The target is the anti-sigma F factor antagonist from Bacillota.

Target sequence: MVITTLINKGVLVVRVDGELDMHVTDDFRNTLDKCMDNTGIKEVILNLQRVEFIDSSGIGAILGRYKKIHFMGGSLCIVGIQPVVMRIFELSGLFKIIKTYPTETDAFTCL

Starting antibody Fv, numbered sequentially along each chain: VH: QVQLVQSGAEVKKPGASVKVSCKASGYTFAAHPMHWVRQAPGQGLEWMGYIFSFLDLIKYNEKFRGKATMTSDTSASTAYMELSSLRSDDTAVYYCARQMSGSKSLDYWGQGTTVTVSS VL: DIVMTQSPSTLSASVGDRVTITCKASQDVRRNLAWYQQKPGKAPKLLISDANRLQSGVPSRFSGSGSGTEFTLTISSLQPDDFATYFCQQLYSATWTFGQGTKLEIK

All structures and changes in binding described here are predicted, not measured.

## Design 1: light-chain 92

After light-chain Y92->R, the binder is predicted to bind far more loosely. In CDR-L3, the tyrosine rests against target K42 and hydrogen-bonds to it through its own backbone. The arginine variant has no reliable modelled pose, so its contacts are unknown.

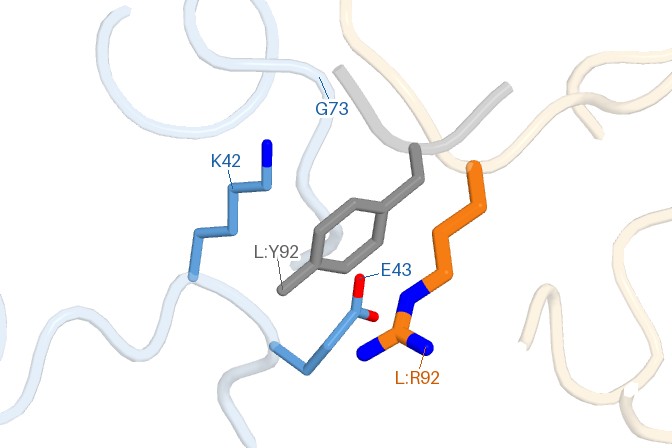
Light-chain Y92->R, with the old side chain gray, the new one orange, and target K42, E43 and G73 blue. Each close-up shows one of several predicted models, with close polar atoms joined by dashes; a bond that most other predictions lack is treated as absent in the text.

## Design 2: light-chain 92 and 94

After light-chain Y92->R and A94->S, the binder is expected to show a large loss in affinity relative to the working design, still the starting sequence. A94 only grazes target M72. Serine there does not rescue the arginine replacement, and the complex again cannot be placed reliably.

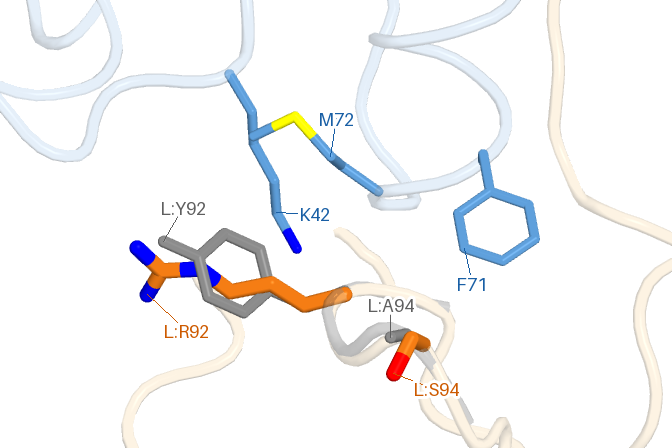
Light-chain Y92->R and A94->S, overlaid on the earlier pose, with target K42, F71 and M72.

## Design 3: heavy-chain 55 and 56

Predicted affinity after heavy-chain L55->W and D56->R is greatly reduced. In CDR-H2, L55 sits against target Y66, K67 and I97, and its backbone hydrogen-bonds to K67, which D56 just brushes. The new pose is uncertain. Tryptophan may crowd the site or arginine may repel the lysine, but the two cannot be separated here.

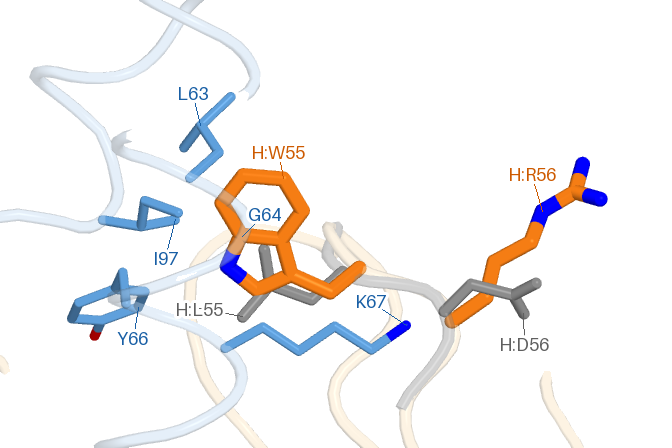
Heavy-chain L55->W and D56->R, overlaid on the earlier pose, with target L63, G64, Y66, K67 and I97.

## Design 4: light-chain 91

With light-chain L91->N, modelled binding is much weaker. This CDR-L3 leucine hardly reaches target G73, and the variant gives no dependable pose. So slight a contact does not explain the loss.

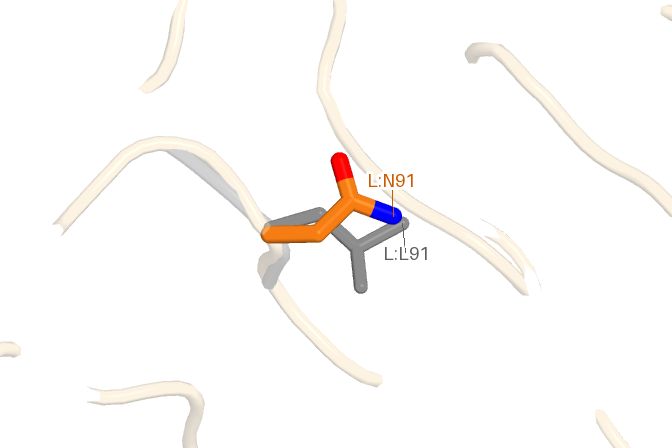
Light-chain L91->N, with no target residue close enough to draw.

## Design 5: heavy-chain 55

Heavy-chain L55->Y is predicted to bring a large loss in affinity against the working design. Tyrosine's contacts cannot be assigned with confidence. Together with the tryptophan variant, this suggests that the space beside target Y66, K67 and I97 suits leucine better than a large ring.

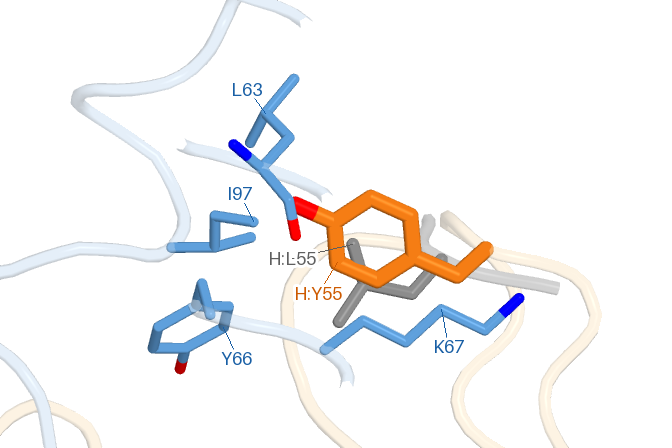
Heavy-chain L55->Y, overlaid on the earlier pose, with target L63, Y66, K67 and I97.

## Design 6: heavy-chain 52

Computed affinity after heavy-chain F52->G is reduced. The CDR-H2 phenylalanine lies against target Y66, H70 and I97. The variant's pose is unresolved, but glycine has no side chain to cover these residues, which plausibly accounts for the loss.

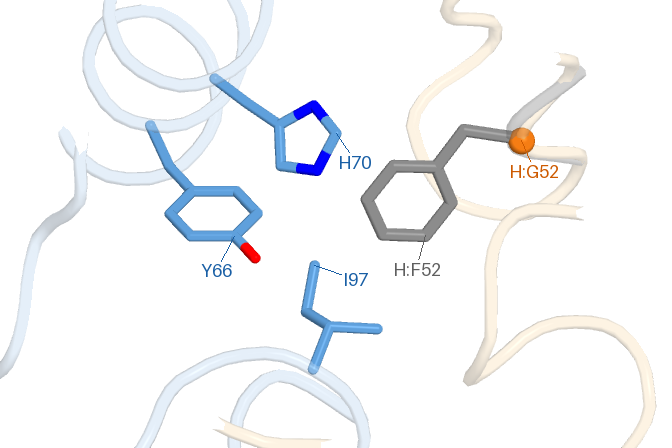
Heavy-chain F52->G, overlaid on the earlier pose, with target Y66, H70 and I97.

## Design 7: heavy-chain 52, light-chain 53

After heavy-chain F52->Y and light-chain R53->K, the binder is predicted to hold the target far more loosely. The first replacement adds a hydroxyl to the ring that meets target Y66, H70 and I97. The second keeps a positive charge in CDR-L2, where arginine skims target C110. No trustworthy pose emerges, and neither replacement can be blamed alone.

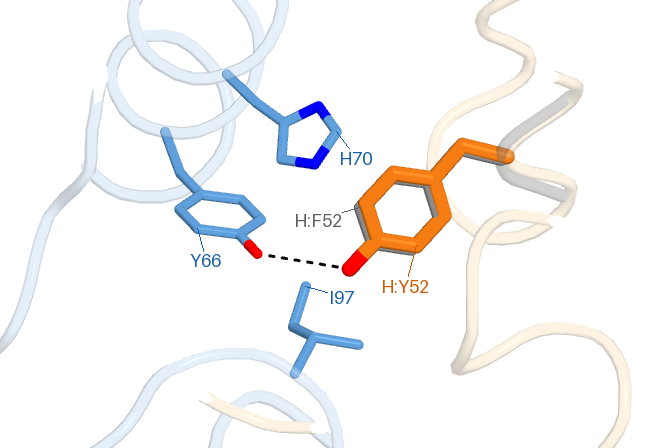
Heavy-chain F52->Y with target Y66, H70 and I97.

## Design 8: heavy-chain 101

After heavy-chain S101->F, the binder is expected to show a large gain in affinity over the working design. The CDR-H3 serine scarcely meets target K99, whereas phenylalanine lies across K96, I97, I98 and K99. The ring probably buries nonpolar surface offered by the isoleucines and the lysines' carbon chains. Elsewhere, heavy-chain Y50 gains a hydrogen bond to the backbone of target H70, and light-chain R53 settles against target C110. This becomes the working design.

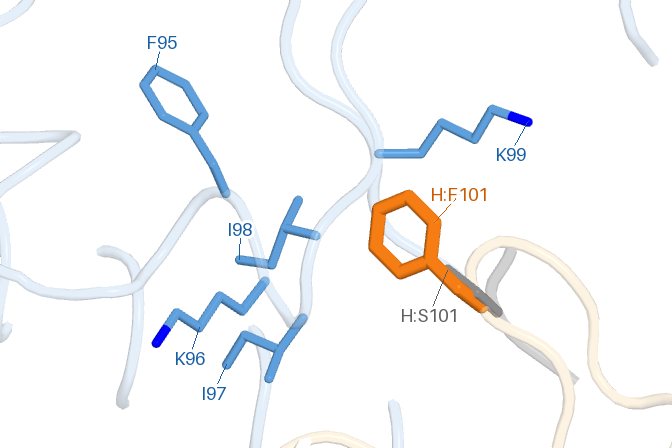
Heavy-chain S101->F with target F95, K96, I97, I98 and K99.

## Design 9: heavy-chain 52

Predicted affinity after heavy-chain F52->Y alone is sharply reduced. The packing against target Y66, H70 and I97 gives way to an uncertain pose. In this sequence context the added hydroxyl seems hard to accommodate, and F52 stays.

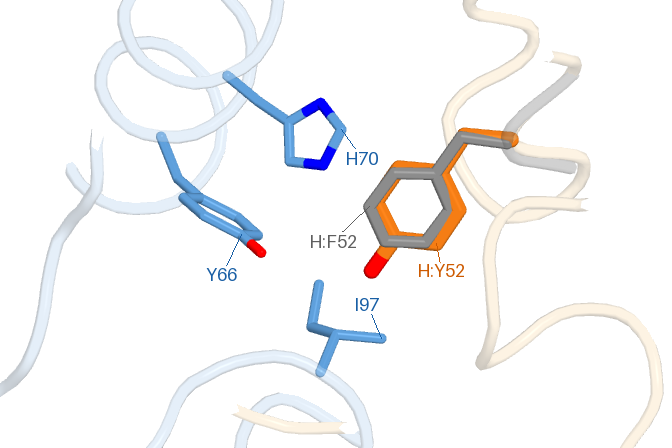
Heavy-chain F52->Y, overlaid on the earlier pose, with target Y66, H70 and I97.

## Design 10: light-chain 53 and 93

After light-chain R53->Y and S93->M, the binder is predicted to bind more loosely. R53 leans on target C110 and hydrogen-bonds to its backbone, while tyrosine finds no lasting contact. S93 brushes target K42, M72 and G73, and methionine brushes only K42. Heavy-chain Y50 also loses its bond to the backbone of target H70. Either replacement could be responsible, and neither is kept.

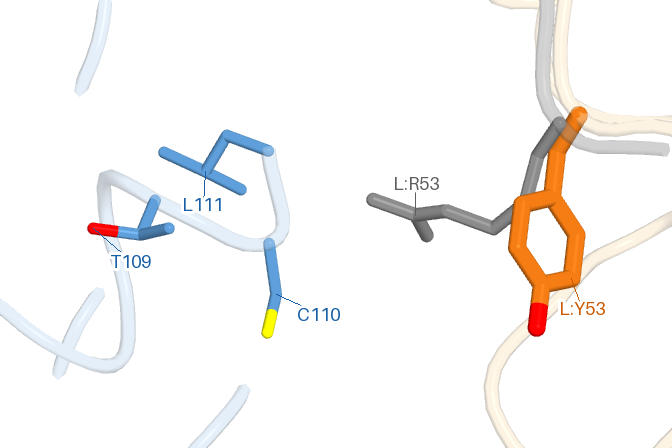
Light-chain R53->Y with target T109, C110 and L111.

## Design 11: heavy-chain 28, light-chain 92

Heavy-chain T28->E with light-chain Y92->R gives a predicted gain in affinity over the working design. In CDR-H1, T28 has no stable target contact, but glutamate lies against target K96 and forms a salt bridge with it. Light-chain R92 keeps the backbone hydrogen bond to target K42 and trades tyrosine's packing for a salt bridge with target E43.

Heavy-chain K104 gives up its own bridge to E43 and bonds to the backbone of target G74. Light-chain R30 now meets E43, and light-chain R31 bonds to the backbone of target L111, while heavy-chain Y50 and light-chain R53 lose their bonds to the target backbone.

Both replacements are carried forward, though neither can take sole credit. The contrast with designs 1 and 2 suggests that R92 needs support from heavy-chain F101, E28 or both.

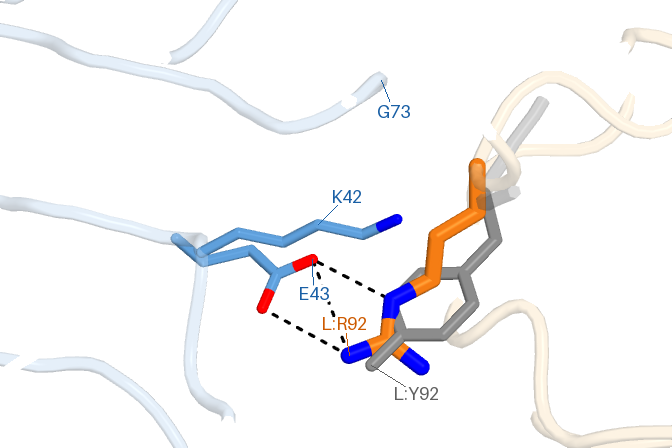
Light-chain Y92->R with target K42, E43 and G73.

## Design 12: light-chain 91

Modelled affinity after light-chain L91->G is improved. Glycine, like leucine, only grazes target G73. Nearby, however, light-chain A94 now rests on target M72 and forms a backbone-to-backbone hydrogen bond with it, while heavy-chain Q99 loses a hydrogen bond to target H70. Less bulk or more backbone freedom may let CDR-L3 settle against the target. G91 joins the working design.

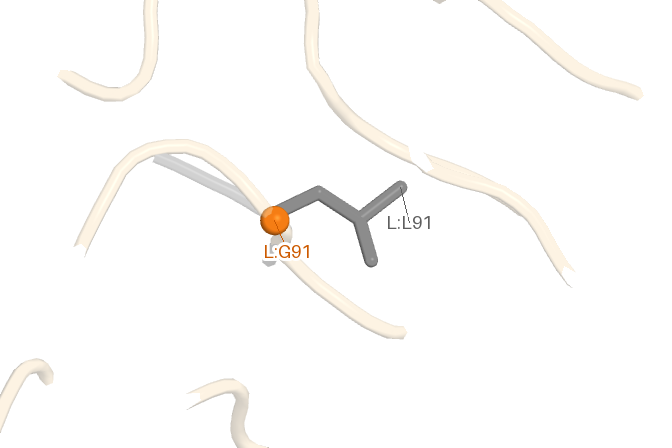
Light-chain L91->G, with no target residue close enough to draw.

## Design 13: heavy-chain 28 and 52

After heavy-chain E28->D and F52->Y, the binder is predicted to bind about as before. Aspartate keeps the salt bridge to target K96 but not the packing. Tyrosine retains the ring's contacts and adds a hydrogen bond to target Y66, while heavy-chain L55 leaves target I97 and the backbone of heavy-chain D56 loses its bond to target K67. These changes may cancel. Given design 9, tolerance of tyrosine appears to depend on the rest of the binder. Neither replacement is kept.

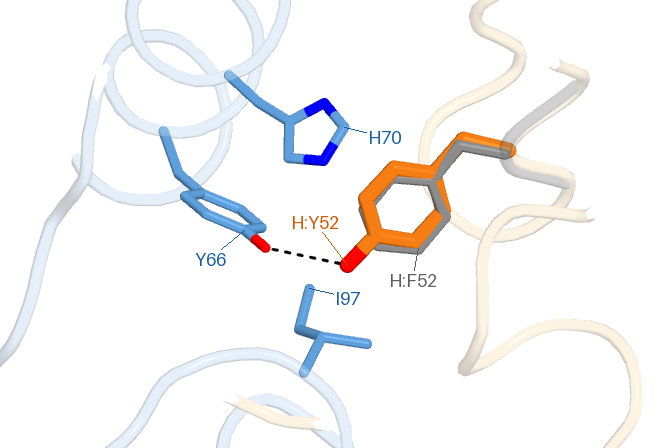
Heavy-chain F52->Y with target Y66, H70 and I97.

## Design 14: heavy-chain 33

After heavy-chain P33->A, the binder is expected to roughly match the working design in affinity. The CDR-H1 proline's glancing contact with target H70 disappears. Heavy-chain A31 and F52 also come away from target K96 and Y66 respectively, apparently at little cost. P33 stays.

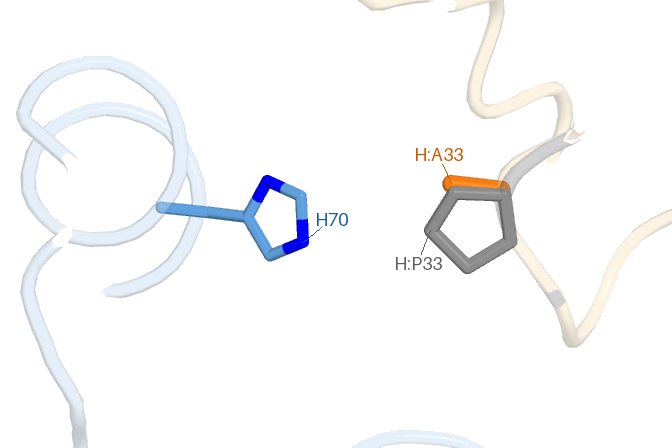
Heavy-chain P33->A with target H70.

## Design 15: light-chain 91

Predicted affinity after light-chain G91->K is reduced. Lysine makes the same marginal contact with target G73, and heavy-chain A31 loses its packing against target K96. That contact is also lost in design 14 without clear effect, so the contacts explain little. The loop may simply favor glycine, which is retained.

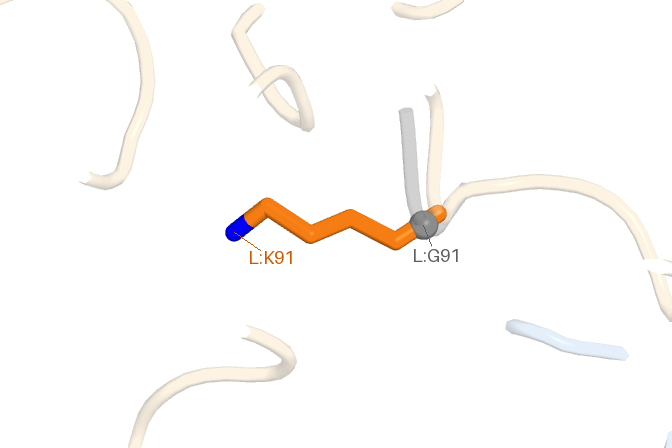
Light-chain G91->K, with no target residue close enough to draw.

## Design 16: heavy-chain 28, light-chain 94

With heavy-chain E28->D and light-chain A94->S, computed binding is about the same. The shorter acid again keeps the salt bridge to target K96 without the packing. Serine preserves both of alanine's contacts with target M72, as suits a small residue that hydrogen-bonds through its backbone. The working design is unchanged.

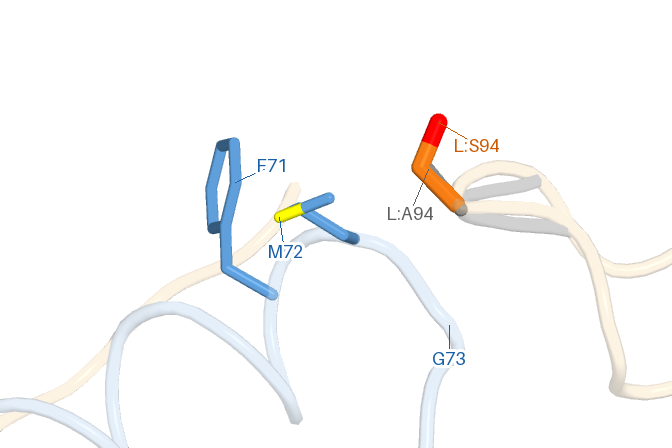
Light-chain A94->S with target F71, M72 and G73.

## What the predictions favor

Design 12 is the best overall, with predicted binding far stronger than the start's. It carries heavy-chain T28->E and S101->F, and light-chain L91->G and Y92->R.

Its sequence: VH: QVQLVQSGAEVKKPGASVKVSCKASGYEFAAHPMHWVRQAPGQGLEWMGYIFSFLDLIKYNEKFRGKATMTSDTSASTAYMELSSLRSDDTAVYYCARQMFGSKSLDYWGQGTTVTVSS VL: DIVMTQSPSTLSASVGDRVTITCKASQDVRRNLAWYQQKPGKAPKLLISDANRLQSGVPSRFSGSGSGTEFTLTISSLQPDDFATYFCQQGRSATWTFGQGTKLEIK

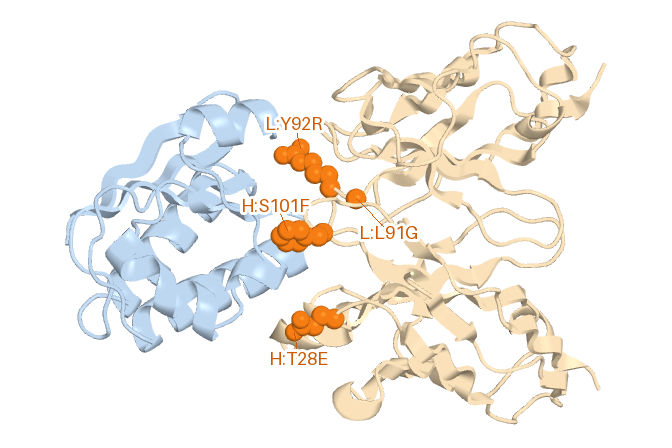
The whole final complex, with the target pale blue, the binder pale orange, and side chains that differ from the start as orange spheres.

The predictions favor a largely hydrophobic heavy-chain core. F101 covers target K96 through K99 and gives the clearest single gain. F52 and L55 supply an aromatic ring and a medium aliphatic side chain against target Y66, K67, H70 and I97. Heavy-chain Y50, F54 and L57 extend this surface, though none is varied here.

Around that core, they favor complementary charges, introduced only as a pair: an acid of either length at heavy-chain 28 for target K96, and arginine at light-chain 92 for target E43. They also favor glycine at light-chain 91, with alanine or serine at light-chain 94 meeting target M72.

They argue against large rings at heavy-chain 55, glycine at heavy-chain 52, and asparagine or lysine at light-chain 91. Tyrosine at heavy-chain 52 is at best neutral, and arginine at light-chain 92 is favored only in designs that also carry heavy-chain F101 and an acid at heavy-chain 28.